# Nanobody variants against a DUF3127 domain-containing protein

Target, a DUF3127 domain-containing protein: MDNEIKIKGTVAVLCPLRQGRSKSTGALWQSQVFVLDTGGRFPCKVPIKLFGEAVEKFPLRLGQEVTAYIDLDGREYNGVWYSEIKAWKIEYSTGAAQA

Starting nanobody, numbered sequentially along the chain: QVQLQESGGGLVQAGGSLRLSCAASGRIIYISAIGWFRQAPGKEREFVATVSWLGGEIVYADFVKGRFTLSRDNAKNMVYLQMNSLKPEDTAVYYCGAKRYTDNEDLPPEFEYWGQGTQVTVSS

All structures and binding outcomes here were predicted by computation, and none was measured in an assay.

## Variant 1

Y to F at position 30, in CDR1, scored below the starting design. The ring still lay against target D71, K86, A87 and W88, but without its hydroxyl it no longer hydrogen-bonded to D71 or the K86 backbone. That loss probably explained the drop.

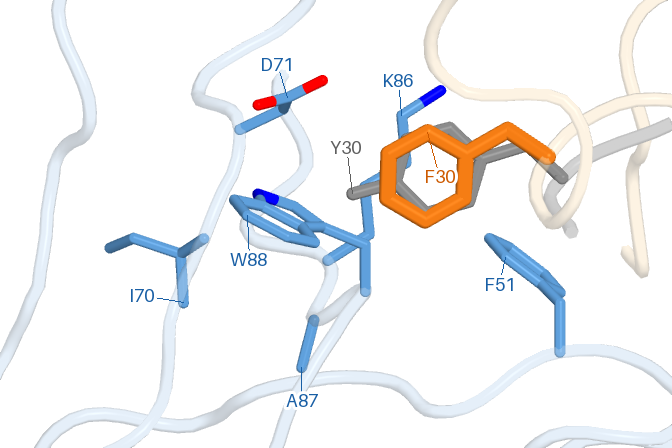
Y to F at position 30 near target D71, K86 and W88, with the old side chain gray, the new one orange and target residues blue. In every panel, a dashed line is a polar contact in that particular model; a bond that most other predictions lack is treated as absent in the text.

## Variant 2

Y to F at position 30, G to F at 55 and D to E at 106 together were predicted to weaken binding. Binder F30 again lacked the hydroxyl's bonds, and E106 stayed peripheral. In CDR2, F55 rested on target L28, while neighboring L54 shifted from target L28 and W29 to G52 and E53. Binder K99 also lost its hydrogen bond to target T25.

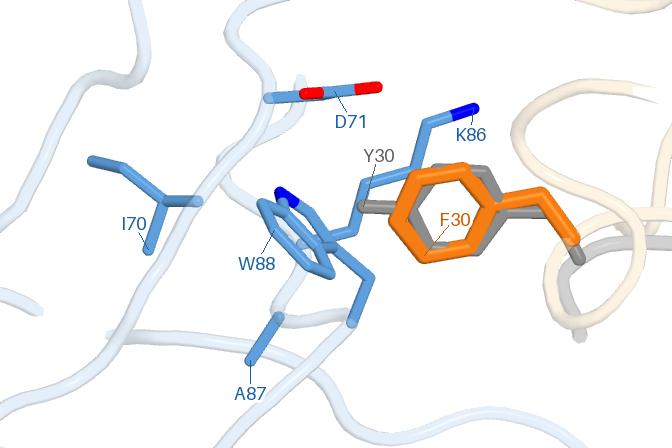
Y to F at position 30, with target D71, K86, A87 and W88.

## Variant 3

With R to L at position 100, Y to I at 101 and D to Y at 103, the modelled interaction got far weaker. No reliable pose emerged. These CDR3 mutations removed the charges that had paired binder R100 with target D73 and binder D103 with target R18 and K49, plus the ring that had met target W29, F51 and G52. Any of these losses could have mattered.

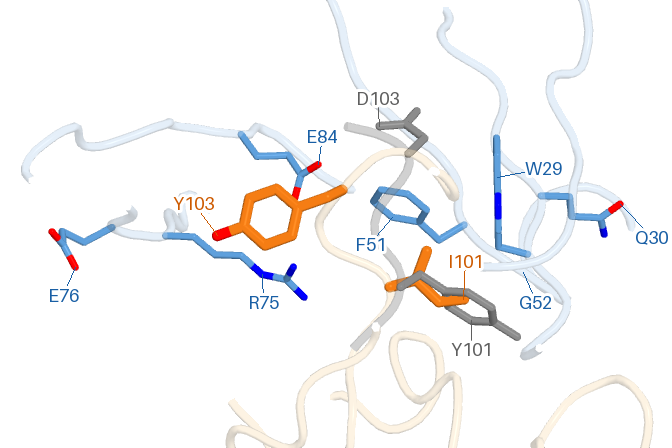
D to Y at position 103 and Y to I at 101, overlaid on the earlier design's pose near target W29, F51 and R75.

## Variant 4

Y to I at position 101, N to W at 104 and P to Y at 108 came out far behind in the prediction. The binder could not be placed with confidence. Its P108 had rested on target Y77, and its N104 had grazed target Y82. Added bulk there, or loss of the ring at 101, may have disrupted CDR3.

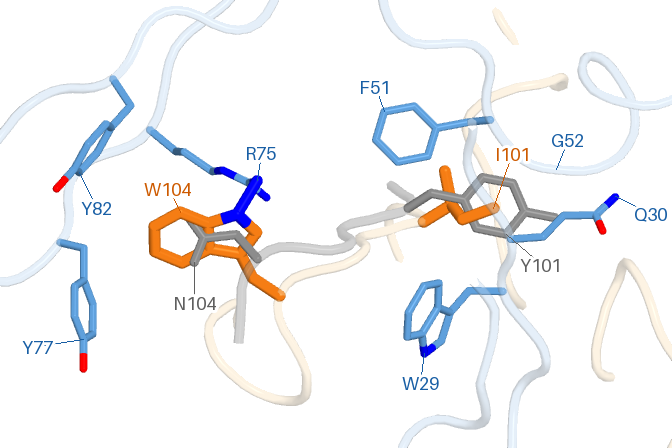
Y to I at position 101 and N to W at 104, with target W29, F51, Y77 and Y82.

## Variant 5

Y to F at position 30 with T to N at 102 scored above the starting design and became the running best. Binder F30 kept its packing without the hydrogen bonds, while N102, like the threonine, only brushed target W29, F51 and R75. Since F30 alone had scored lower, the gain pointed to N102 in this background, although its contacts did not explain why.

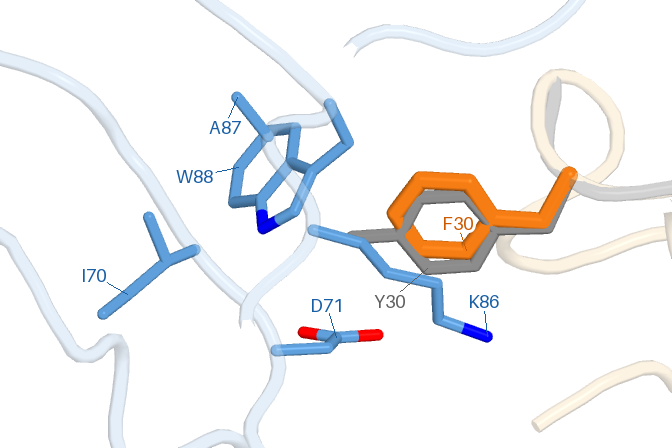
Y to F at position 30 beside target D71, K86, A87 and W88.

## Variant 6

The variant carrying S to G at position 32, R to K at 100 and P to A at 109 was predicted to bind far worse than the running best. Binder K100 kept the salt bridge to target D73 but lost the hydrogen bond to the G74 backbone and the packing on R75, suggesting that charge alone could not replace arginine's broad, flat head. However, binder G32 and A109 made no steady contact, and L54 and L107 lost some packing, so the cause was not isolated.

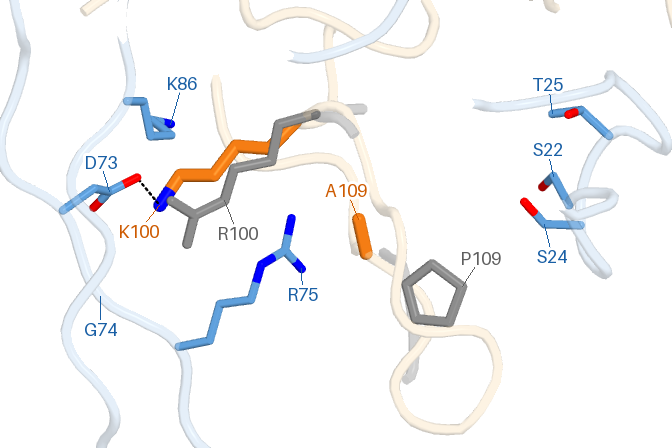
R to K at position 100 and P to A at 109, with target S24, D73, G74 and R75.

## Variant 7

R to D at position 100, Y to L at 101 and D to Q at 103 scored far below the running best. No dependable pose was found. Judging from the old contacts, binder D100 might have repelled target D73, while neutral Q103 could not keep the salt bridges to target R18 and K49.

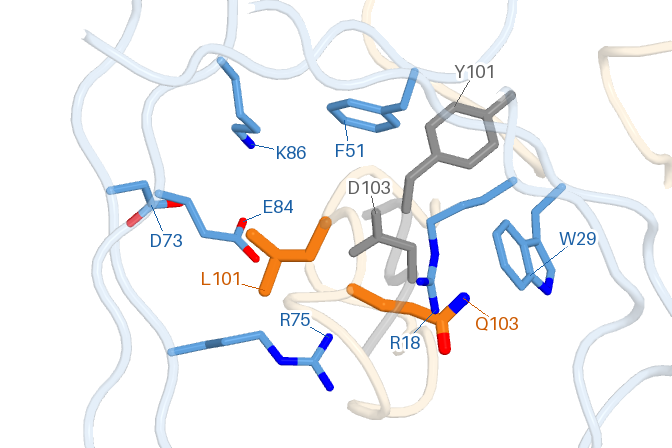
D to Q at position 103 and Y to L at 101, with target R18, W29 and F51.

## Variant 8

Y to L at position 101 with P to A at 108 was predicted to weaken binding greatly. The binder's placement became uncertain. Leucine may have fitted target W29 and F51 less well than a flat ring, and losing proline may have loosened the loop beside target Y77.

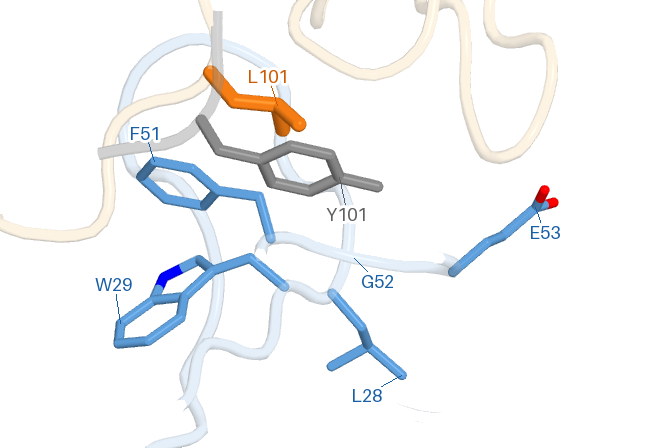
Y to L at position 101, with target W29, F51 and G52.

## Variant 9

G to D at position 55 made the modelled interaction stronger and was carried forward. This CDR2 glycine had scarcely reached target L28. Aspartate packed against it and formed a salt bridge with target R21, while binder L54 gained contact with target E53. Pairing an acid with the nearby arginine probably contributed to the gain.

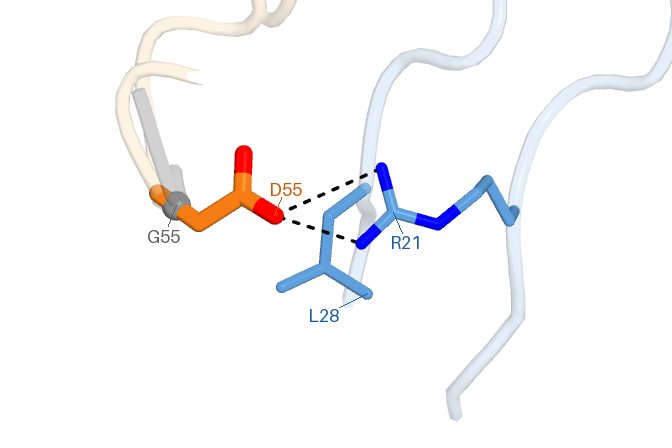
G to D at position 55, with target R21 and L28.

## Variant 10

Y to M at position 101 and L to I at 107 came out behind the running best in the prediction. Binder M101 still met target W29, F51 and G52, and binder I107 still met target R75, Y77 and Y82. Binder F30 gained contact with target F51, but binder P108 lost its backbone hydrogen bond to target R75. Flexible methionine may have replaced the ring imperfectly, though the contacts did not settle this.

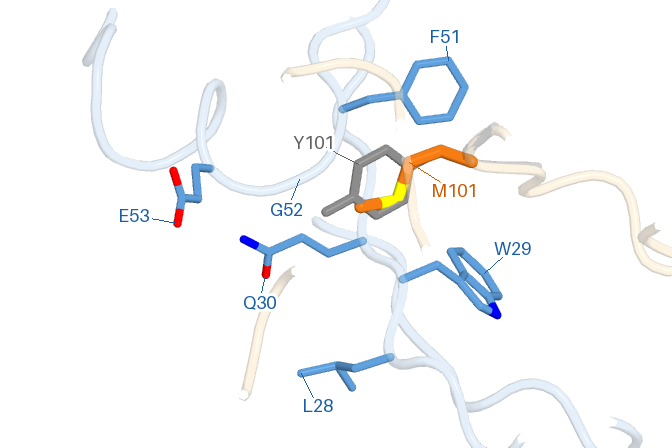
Y to M at position 101, with target W29, F51 and G52.

## Variant 11

After N to I at position 102, D to R at 103 and P to R at 109, predicted binding was far worse. There was no trustworthy pose to inspect. Reversing the charge at 103, which had faced target R18 and K49, was a plausible cause. The other positions had made only glancing contacts but could have shaped the loop.

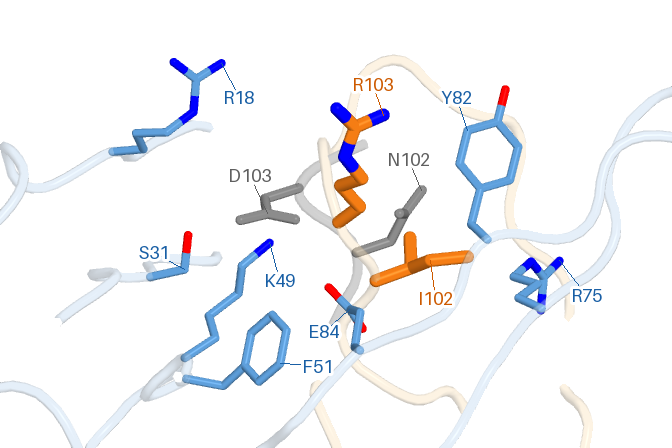
D to R at position 103 and N to I at 102, with target R18, S31, K49 and F51.

## Variant 12

T to R at position 50, in CDR2, scored about level with the running best and was not kept. Binder R50 hydrogen-bonded to the target T25 backbone, and the binder P109 backbone to target S24. Losses may have offset these gains: the binder P108 backbone let go of target R75, and binder F111 left target T25.

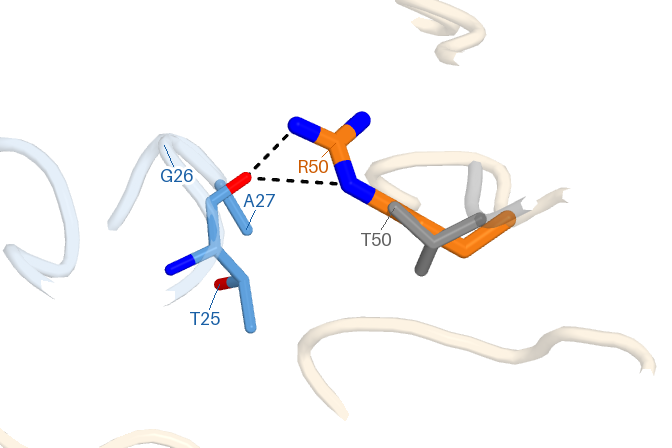
T to R at position 50, with target T25, G26 and A27.

## Variant 13

E to A at position 57, K to I at 99 and L to I at 107 were together predicted to strengthen binding, and all entered the running best. At binder position 99, hydrogen bonds to target S22 and T25 gave way to packing on T25, whose methyl group may suit isoleucine. Binder A57 and I107 kept their predecessors' contacts. Target R75 gained a backbone hydrogen bond from binder Y101 and packing from N102, but lost its bond to binder P108. Binder F111 also left target T25. No single mutation could be credited.

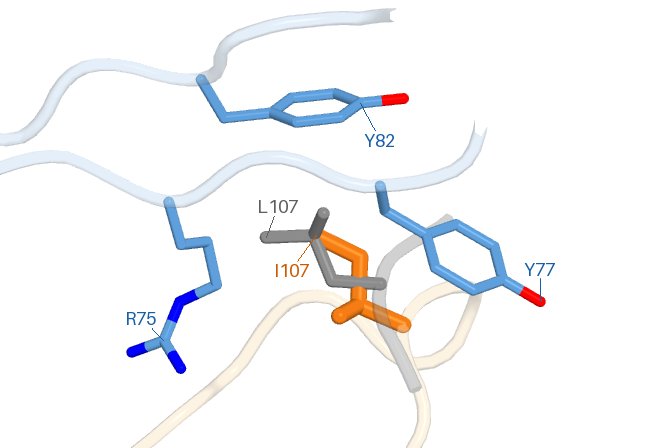
L to I at position 107, with target R75, Y77 and Y82.

## Variant 14

F to L at position 30, L to A at 54 and Y to S at 101 left the modelled interaction far weaker. No convincing pose remained. Each CDR lost bulk, including the leucine that had covered target L28, Q30, G52 and E53, so too little packing surface may have been left.

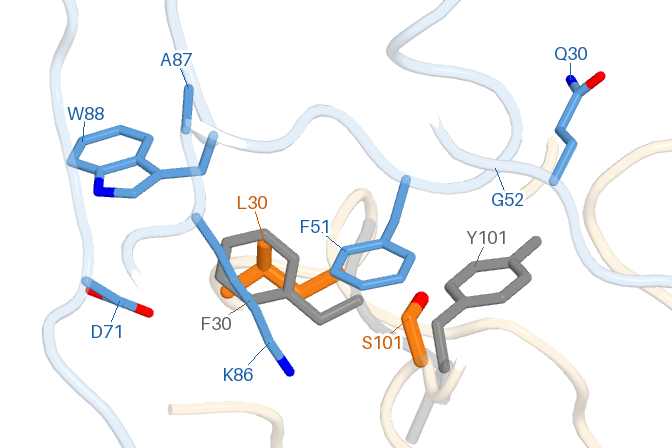
Y to S at position 101 and F to L at 30, with target F51, G52, D71 and W88.

## Variant 15

Y to H at position 101 scored below the running best. Histidine still lay against target W29, F51 and G52, but the backbone hydrogen bond to target R75 disappeared. The smaller, more polar ring probably seated the loop less well on this aromatic patch.

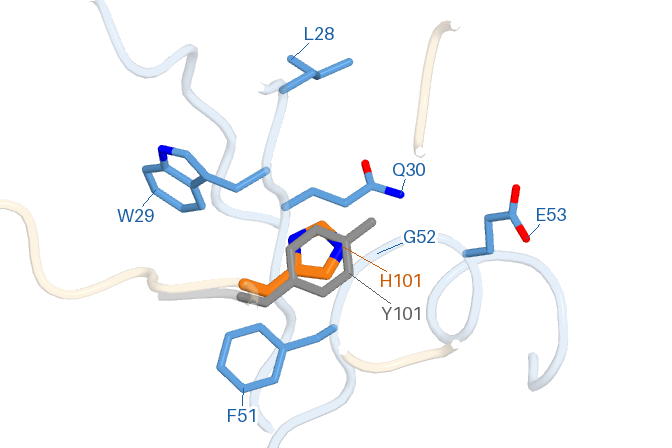
Y to H at position 101, with target W29, F51 and G52.

## Variant 16

I to V at position 34 and I to T at 58 left predicted binding essentially unchanged, and neither was kept. These CDR1 and CDR2 positions had no lasting target contact before or after, consistent with that tolerance.

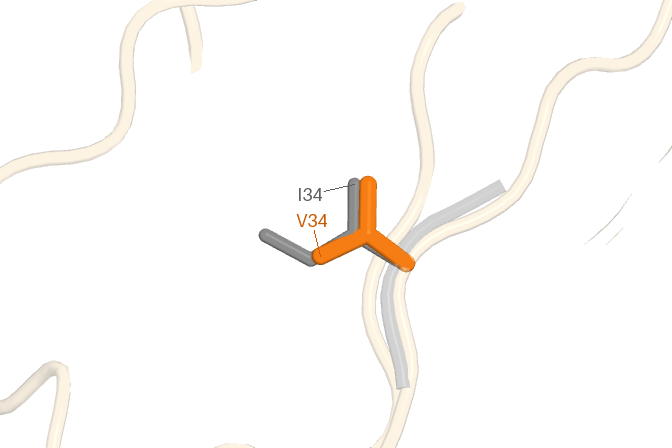
I to V at position 34, with no target residue near enough to draw.

## Variant 17

The prediction put F to A at position 30 with D to E at 55 far behind the running best. The pose was unresolved. Alanine removed the ring that had rested on target D71, K86, A87 and W88, a likely cost. Glutamate kept the charge that had paired with target R21, but its extra length was not tested alone.

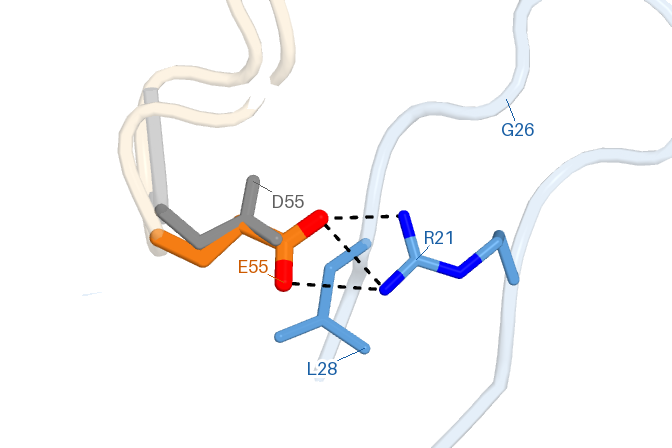
D to E at position 55, with target R21, G26 and L28.

## Variant 18

F to I at position 30, V to E at 59 and Y to W at 101 scored far below the running best. Binder I30 only grazed target D71 and lost K86, A87 and W88. Binder W101 kept tyrosine's contacts, E59 stayed marginal, and L54 gained contact with target W29. Lost packing at 30 was the most visible explanation, though the other mutations may have contributed.

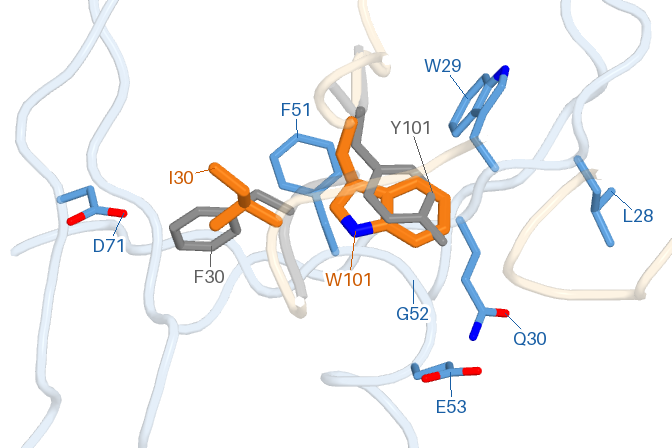
Y to W at position 101 and F to I at 30, with target W29, F51, G52 and D71.

## Variant 19

With R to T at position 27 and Y to F at 101, the nanobody was predicted to bind far worse. Binder R27 had formed a salt bridge with target D71 and leaned on W88, whereas short, neutral threonine only skimmed D71. Binder F101 retained tyrosine's contacts. This suggested a cost at 27, without excluding a role for the missing hydroxyl.

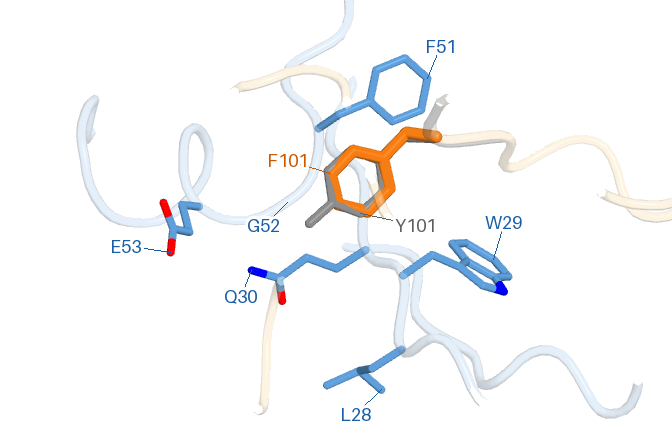
Y to F at position 101, with target W29, F51 and G52.

## The overall best design

Variant 13 was the overall best, scoring far above the start with a confidently predicted interface. It carried Y to F at position 30, G to D at 55, E to A at 57, K to I at 99, T to N at 102 and L to I at 107.

Final sequence: QVQLQESGGGLVQAGGSLRLSCAASGRIIFISAIGWFRQAPGKEREFVATVSWLDGAIVYADFVKGRFTLSRDNAKNMVYLQMNSLKPEDTAVYYCGAIRYNDNEDIPPEFEYWGQGTQVTVSS

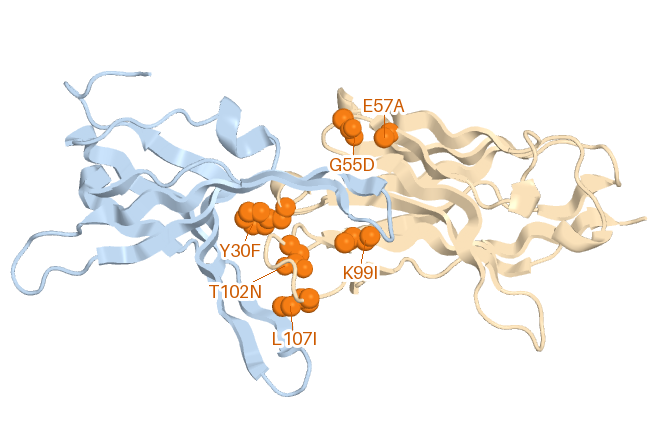
The whole final complex, with the target pale blue, the binder pale orange and side chains that differ from the start as orange spheres.

## What the predictions favored against this target

In CDR3, the predictions favored tyrosine at 101 against target W29, F51 and G52, flanked by matched charges: arginine at 100 for target D73 and aspartate at 103 for target R18 and K49. Every variant altering these positions fell behind, although only histidine at 101 was tested alone. Asparagine was favored at 102 alongside F30. Leucine or isoleucine at 107 covered target R75, Y77 and Y82, while the isoleucines at 99 and 107 and alanine at 57 were supported only as a group.

In CDR1, the higher-scoring designs kept an aromatic ring at 30 and arginine at 27 against target D71 and W88. In CDR2, they paired leucine packing at 54 with aspartate at 55 facing target R21, a mutation that improved predicted binding on its own.

The predictions argued against replacing the rings at 30 and 101 with small or aliphatic side chains, and against removing or reversing the paired charges. Even conservative swaps that preserved packing could score lower when they lost hydrogen bonds.